# Side-chain changes in a minibinder against a bacterial carbonic anhydrase

The starting design was a 94-residue helical minibinder that lay across a largely helical surface of a bacterial carbonic anhydrase.

Target sequence: MQRLLEGYSRFRNEVFPHHSSLFQQLAQGQKPEIALITCSDSRVMPEMIFQCEPGQIFPIRNAGNLVPPPTESQSGVAASVEYAVRALQVADIVVVGHSGCGAMKEILERAHVKDLPLVHSWLHHAGPSAKWLSALFQDAGISDEKKLSLLTQANVMTQLGHLAQHASVAEGILKGTLRLHGWVYDIATGEILALDNESGSFGPLALDLHQNELKIA

Starting design: MSELMKKILNGDRKRFLENLDKIEDDGEEALERVIKVMRRALKEDGYEPPEGLSNKEQLRWYAKVLEEKYADNPDFIRLLLTVGIAILEEELEK

This is the structural model for those sequences.
Amino acid sequence: MQRLLEGYSRFRNEVFPHHSSLFQQLAQGQKPEIALITCSDSRVMPEMIFQCEPGQIFPIRNAGNLVPPPTESQSGVAASVEYAVRALQVADIVVVGHSGCGAMKEILERAHVKDLPLVHSWLHHAGPSAKWLSALFQDAGISDEKKLSLLTQANVMTQLGHLAQHASVAEGILKGTLRLHGWVYDIATGEILALDNESGSFGPLALDLHQNELKIA
Amino acid sequence: MSELMKKILNGDRKRFLENLDKIEDDGEEALERVIKVMRRALKEDGYEPPEGLSNKEQLRWYAKVLEEKYADNPDFIRLLLTVGIAILEEELEK
Repeated sequence: MQRLLEGYSRFRNEVFPHHSSLFQQLAQGQKPEIALITCSDSRVMPEMIFQCEPGQIFPIRNAGNLVPPPTESQSGVAASVEYAVRALQVADIVVVGHSGCGAMKEILERAHVKDLPLVHSWLHHAGPSAKWLSALFQDAGISDEKKLSLLTQANVMTQLGHLAQHASVAEGILKGTLRLHGWVYDIATGEILALDNESGSFGPLALDLHQNELKIA
Repeated sequence: MSELMKKILNGDRKRFLENLDKIEDDGEEALERVIKVMRRALKEDGYEPPEGLSNKEQLRWYAKVLEEKYADNPDFIRLLLTVGIAILEEELEK
């Protein structure tokens, strides 16, 4: 608790006064162009990773960066996706998985099935492909690190498929106003692998940027 | 099948077959592991390769069966190819 109170004190006294015009503007509303679906893992800080100021992204966070299919339309994730697309009119949704994901680890290891029944029920949305991969890995003879990496990538692709089934998302894709992306963030290196729609595989994130935009004065 | 899933499957097939071709004679154990995975997945549907095929020939046969007989179940194809790719890539990294 003390760390939270000290952080708030510093924010009120040292951060907020230097950004007061930004926060006054934000009091009028938000206009993010991007929704990010990330894990609740405390090591994943989207604002730090992507150097975002308040209002620039619409965050959706849960255990395993999951998106339930539309048959679960009463979920908080489904409502957040609809709001991002229809109310905020985001141009992009990015599903971001990450290395060392505790949710993916639990799918592989099933160490806490009895202790975490709600987590396991929730992880059902990783889809049959994720569960089937964990069963197949029993005889595959590959490292635990590689198993986890493959499951993490497979899960991101499943969640993109679920996203595309939501009416708001399907409409945005059809109109050409919305794009979907699948990324995996490596906690140890800071690197991102991105799903390449042409090859269907994950590779280094293409940085198609102007050099001067990266050198903020 | 969505356009995204079609692209993923096409990429996975290409990557699987390319990695398979790169395996040298000292990688036969990896090929046998992939065959074990494929056989486990497909035997209940009655798909078994002809006798007398090399390990690489058996795996090419399985890739063809997945493409031809499982087109209505793209997640199944993707799962098998992903596991196969993982085994082959781990061997190629040695």

All structures and outcomes were computed rather than measured, so every effect on binding is a prediction.

Binder helix 4 formed the center of the interface, setting Phe76, Leu79, Leu80 and Val83 against a hydrophobic patch made of target Trp132, Leu136 and Phe137. Helix 2 supplied polar contacts to target Asp139, Ala140 and Gly141, while helix 1 rested on target Met157 and Leu160. This design served as the first lead.

## R15Y and V83F

Binder Arg15 grazed target Ser201, and Val83 packed against target Leu136 and Phe137. If tested, the candidate with R15Y and V83F was expected to come out behind the current lead. It could not be placed reliably on the target. Phenylalanine may have crowded the patch, but either change could have been responsible.

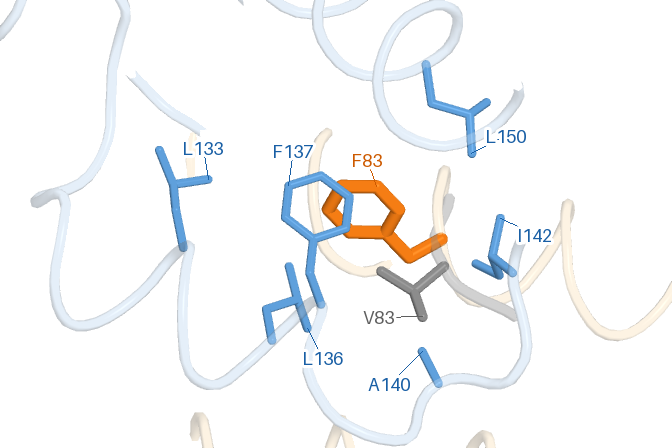
V83F, with the old side chain in gray, the new one in orange, and target residues including Leu136 and Phe137 in blue. In every panel, a dashed line is a polar contact in that particular model; the text follows the consensus of the predictions, so the two can differ.

## R33K and E90K

Binder Arg33 hydrogen-bonded to the backbone of target Ala140 and Gly141, while Glu90 brushed target Gly141 and Ile142. Together, R33K and E90K were predicted to destabilize the complex. No dependable binding geometry emerged. Lysine may have been a poor substitute for arginine's branched hydrogen-bonding group, although the charge reversal at position 90 could also have mattered.

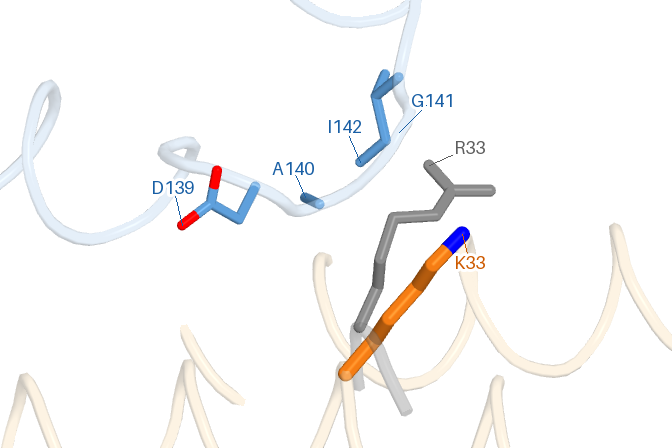
R33K beside target Asp139, Ala140, Gly141 and Ile142.

## E90V

Here E90V was examined alone, replacing the glutamate at the edge of target Gly141 and Ile142. Predicted binding was diminished. The binder's placement became uncertain, a result that the sparse contacts of Glu90 did not explain. Valine's low helix propensity was one possible cause.

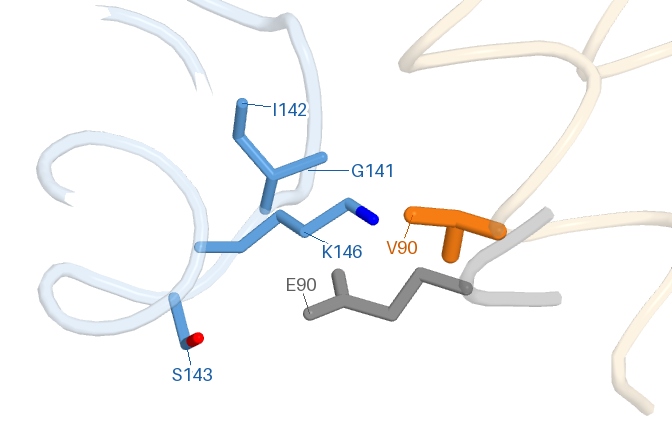
E90V near target Gly141, Ile142, Ser143 and Lys146.

## R33T and V83I

R33T shortened the side chain that reached the backbone of target Ala140 and Gly141, and V83I enlarged the one against target Leu136 and Phe137. Modelled binding after these changes appeared reduced. The candidate had no well-defined position on the target. Threonine was probably too short to keep the hydrogen bonds, but its effect was not isolated.

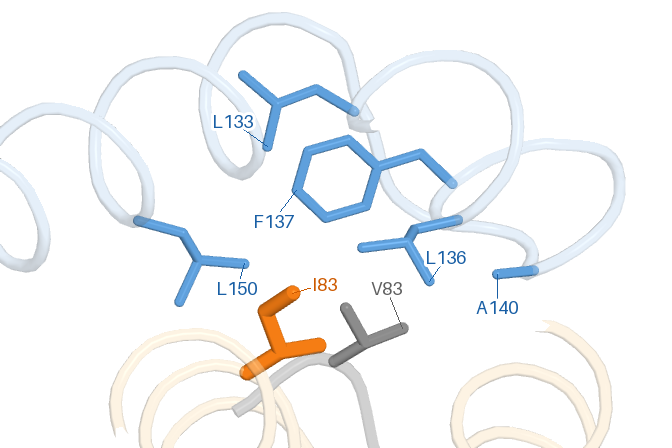
V83I among target Leu133, Leu136, Phe137, Ala140 and Leu150.

## L80W

Binder Leu80 lay against target Trp132 and Leu136. With L80W, the candidate was predicted to rank alongside the current lead, and the change was not kept. Trp80 retained only the Leu136 contact, while binder Asn73 picked up target Trp132. The larger ring seemed to redistribute the packing without improving it.

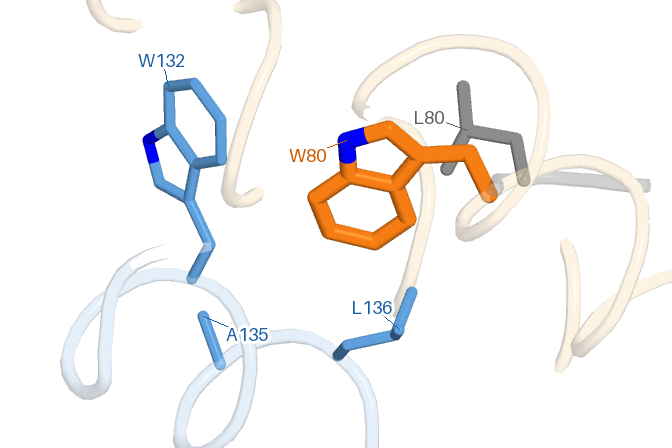
L80W next to target Trp132, Ala135 and Leu136.

## L4Y and R40E

Binder Leu4 touched target Leu160, and Arg40 formed a salt bridge with target Asp139. After L4Y and R40E, computed binding deteriorated. No trustworthy arrangement of the complex was found. Glutamate facing aspartate would plausibly turn attraction into repulsion, though the bulkier tyrosine may have contributed.

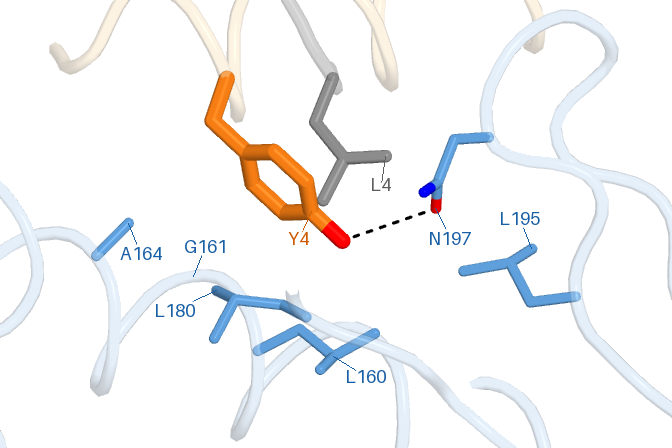
L4Y with target residues including Leu160, Leu180 and Asn197.

## R78N

Binder Arg78, on helix 4, leaned on target Met157. If tested, R78N was expected to come out far ahead of the current lead, and this candidate took its place.

Asn78 kept the Met157 contact and added a hydrogen bond to the backbone of target Ala154. Helix 1 also engaged a target loop: binder Lys7 met Glu198, and binder Arg15 touched Ser199 and hydrogen-bonded to the Gly200 backbone. The short, neutral amide probably allowed a closer fit than the long, charged arginine had.

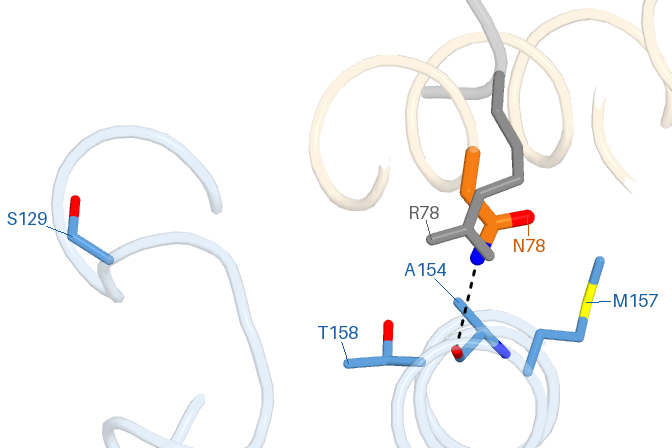
R78N with target Ser129, Ala154, Met157 and Thr158.

## R40K

In the current lead, binder Arg40 touched target Ala135 and paired with Asp139. R40K was predicted to leave the stability of the complex essentially unchanged, so arginine stayed. Lys40 lost the Ala135 contact but preserved the salt bridge, suggesting that positive charge mattered more here than the group carrying it.

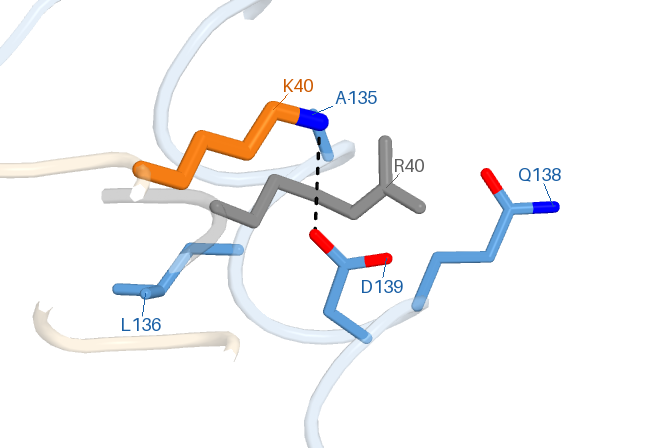
R40K beside target Ala135, Leu136, Gln138 and Asp139.

## I87L

This candidate carried I87L, at a binder position resting on target Ala140 and Ile142. Predicted binding was largely unaffected, and the change was not carried forward.

Leu87 kept only the Ile142 contact. Binder Lys36 and Arg40 gained hydrogen bonds to the target backbone at Asp139 and Gln138, respectively, while binder Val37, Arg40 and Leu79 each gave up some earlier packing. These gains and losses may have cancelled.

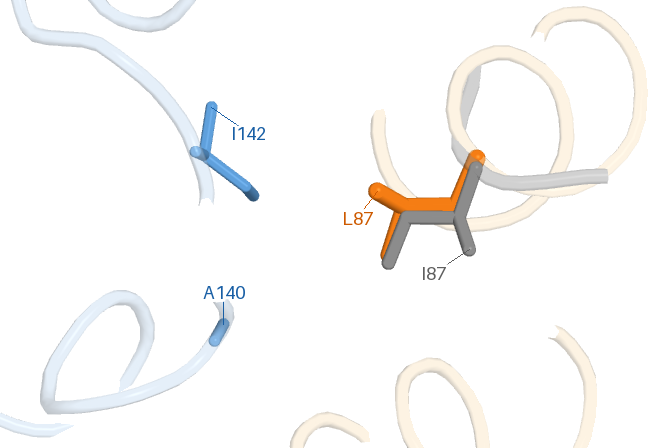
I87L next to target Ala140 and Ile142.

## L79Y and V83I

Binder Leu79 sat among target Pro128, Trp132, Leu133 and Leu136, and Val83 now touched only target Phe137. After L79Y and V83I, modelled binding appeared greatly improved, and both changes joined R78N in the current lead.

Tyr79 kept target Pro128 and Leu133, reached Leu151 and Ala154, and hydrogen-bonded to the Ala126 backbone. Ile83 contacted target Leu136 as well as Phe137, and binder Thr82 gained target Ala154. A hydrophobic ring tipped with a hydroxyl plausibly suited a nonpolar pocket with an available backbone partner, although this candidate did not separate the two changes.

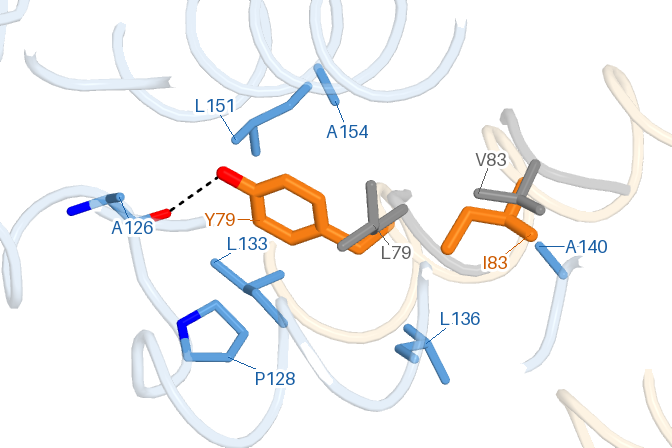
L79Y and V83I with target residues including Ala126, Pro128, Leu136 and Leu151.

## V37S

Binder Val37 lay against target Asp139 and Ala140. With V37S, the candidate was predicted to rank level with the current lead, which was retained. Ser37 only skimmed target Leu136, and binder Leu80 lost that residue, but binder Tyr79 and Ile83 packed more broadly. The valine's contacts therefore seemed dispensable.

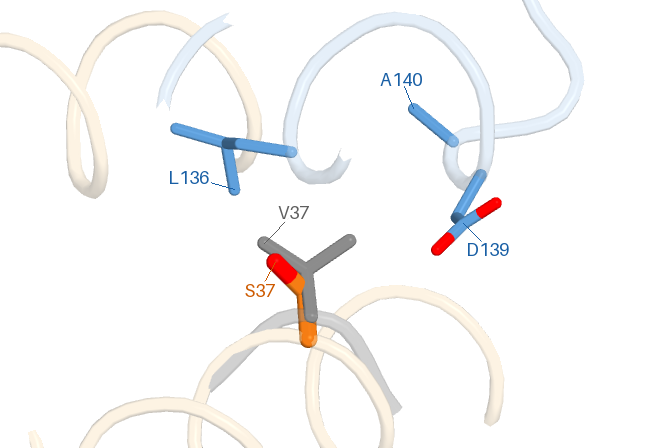
V37S near target Leu136, Asp139 and Ala140.

## Y79M and A86V

Binder Tyr79 filled its pocket and bonded to target Ala126, while Ala86 touched target Leu150. After Y79M and A86V, computed binding deteriorated sharply.

Met79 contacted target Pro128, Trp132 and Leu133 but lacked the backbone hydrogen bond and the reach to Leu151 and Ala154. Binder Asn78 also lost a hydrogen bond to target Thr158, whereas Val86 added contact with target Ile142. Removal of the tyrosine was a plausible cause, though a cost from valine could not be excluded.

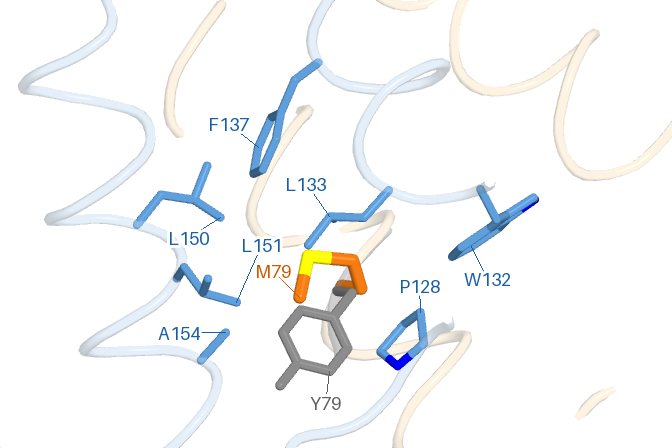
Y79M among target residues including Pro128, Trp132, Leu133 and Leu151.

## L4D and A86K

Binder Leu4 now rested on target Leu180 and Asn197, and Ala86 on target Leu150. If tested, the candidate with L4D and A86K was expected to fall far behind the current lead. It could not be positioned with confidence. Each change put a charge against a target leucine, where shedding water would probably be costly, and either could have driven the loss.

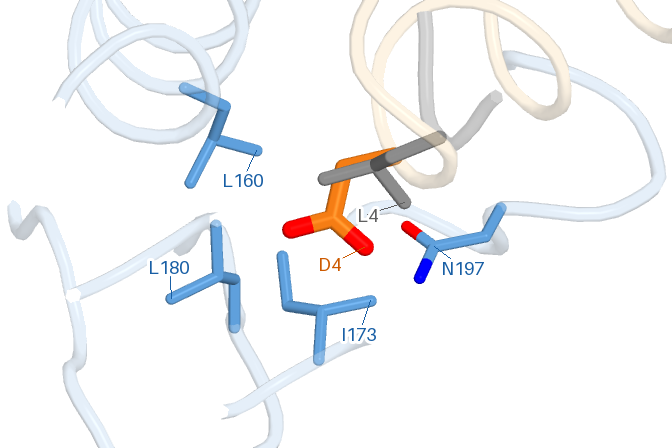
L4D, with the variant laid onto the earlier design's pose, near target Leu160, Ile173, Leu180 and Asn197.

## I83E

Binder Ile83 packed against target Leu136 and Phe137. The predicted outcome of I83E was a strongly destabilized complex. No reliable pose remained. Since this change came alone, it suggested that the hydrophobic center of the interface could not accommodate a carboxylate here.

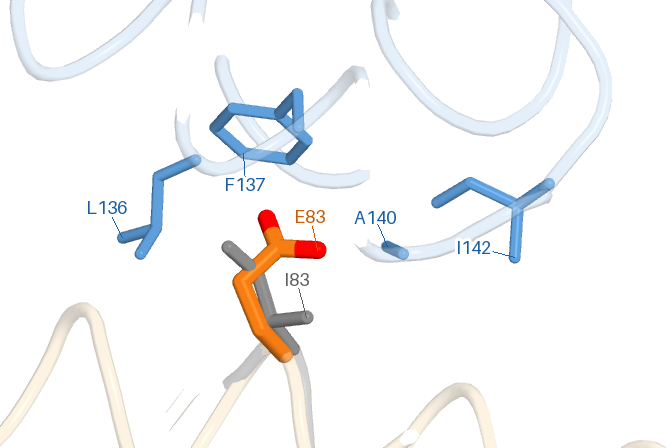
I83E, with the variant superimposed on the earlier design's pose, beside target Leu136, Phe137, Ala140 and Ile142.

## I87E

Here I87E was examined, replacing a binder side chain that touched target Ala140. Predicted binding was diminished. Glu87 kept that contact and hydrogen-bonded to the backbone of target Gly141, but binder Arg33 lost its bonds to both residues. The glutamate may have displaced a more useful interaction than the one it made.

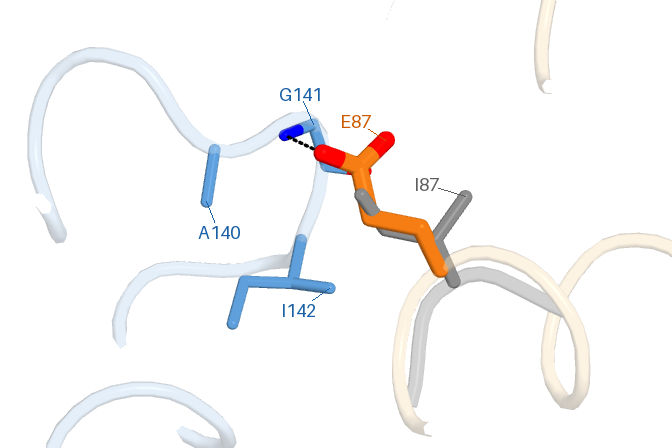
I87E next to target Ala140, Gly141 and Ile142.

## Y79E

Binder Tyr79 bonded to target Ala126 and lay among Pro128, Leu133, Leu151 and Ala154. Modelled binding after Y79E appeared greatly reduced. Glu79 touched only target Leu133, binder Phe76 and Leu80 both lost target Trp132, and binder Asp75 lost target Gly127. A smaller, charged side chain probably left the pocket underfilled and loosened the neighboring packing.

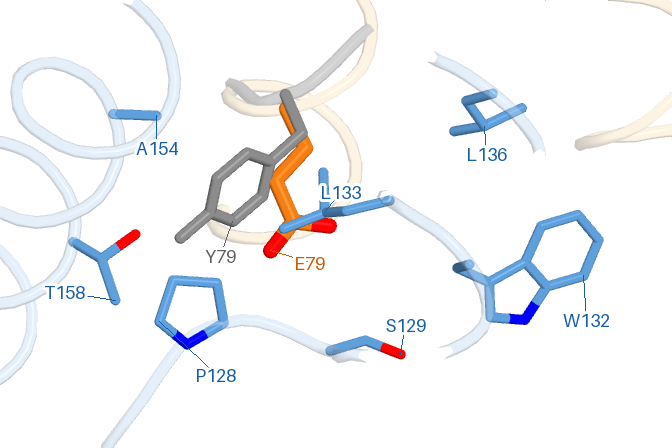
Y79E with target residues including Pro128, Trp132, Leu133 and Ala154.

## R33M and I83V

Binder Arg33 held the backbone of target Ala140 and Gly141, and Ile83 contacted target Leu136 and Phe137. With R33M and I83V, the candidate was predicted to rank below the current lead. Met33 made only glancing contact with target Asp139 and Ala140, while Val83 kept the isoleucine's partners and added Ala140. The missing hydrogen bonds offered the likelier explanation, though R33M was not examined alone.

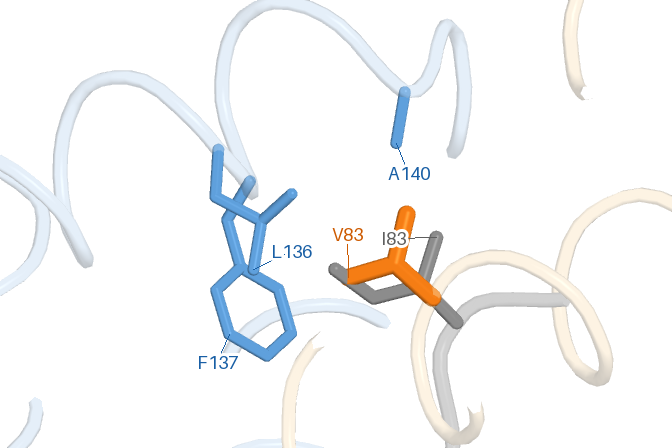
I83V beside target Leu136, Phe137 and Ala140.

## D12M and I83V

Binder Asp12 lay just within reach of target Met157 and the loop from Ser199 to Ser201, while Ile83 remained on target Leu136 and Phe137. After D12M and I83V, computed binding improved, and the candidate became the current lead.

Met12 packed against target Met157 and Gly200, Val83 again added target Ala140, and binder Tyr79 gained target Thr158. Methionine plausibly suited the nonpolar Met157 better than aspartate had. The previous candidate shared I83V yet fared worse, which hinted at a benefit from Met12 without isolating it.

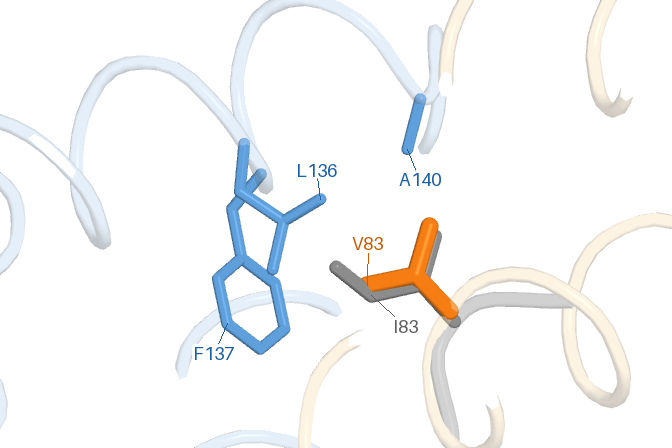
I83V with target Leu136, Phe137 and Ala140.

## The design with D12M, R78N and L79Y

The last candidate was the best overall and was predicted to bind far better than the starting design. It carried D12M, R78N and L79Y, with position 83 back at valine.

Final design: MSELMKKILNGMRKRFLENLDKIEDDGEEALERVIKVMRRALKEDGYEPPEGLSNKEQLRWYAKVLEEKYADNPDFINYLLTVGIAILEEELEK

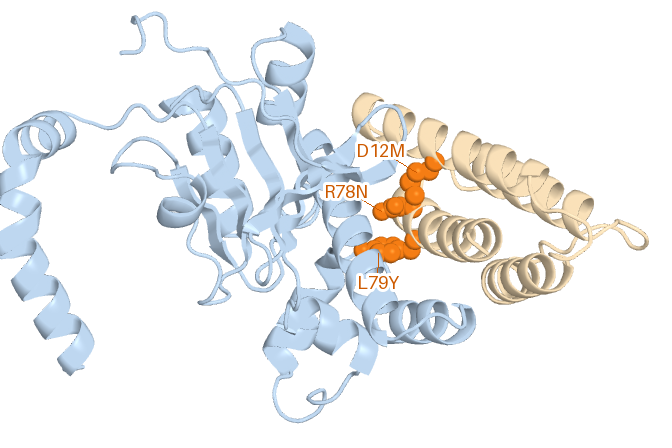
The whole final complex, with the target in pale blue, the binder in pale orange, and the side chains changed by D12M, R78N and L79Y as orange spheres.

The predictions favored an interface carried by binder helix 4. Position 79 did best with tyrosine, which filled a hydrophobic pocket and bonded to the target Ala126 backbone. Position 78 favored a short amide able to reach target Ala154 and Thr158. Position 83 suited valine or isoleucine against target Leu136 and Phe137, with binder Phe76 and Leu80 covering target Trp132 nearby.

On the flanks, paired changes gave more tentative support to methionine at binder position 12, leucine at 4, alanine at 86, and arginine at 33 for its backbone hydrogen bonds. Position 40 accepted either arginine or lysine opposite target Asp139. Serine at 37, tryptophan at 80 and leucine at 87 were tolerated without predicted gain.

The predictions most clearly disfavored charge on the hydrophobic face, above all glutamate at binder position 79 or 83, and to a lesser degree at 87. Valine in place of binder Glu90 was also unfavorable, as were the pairs that included phenylalanine at 83, glutamate at 40, or charges at 4 and 86.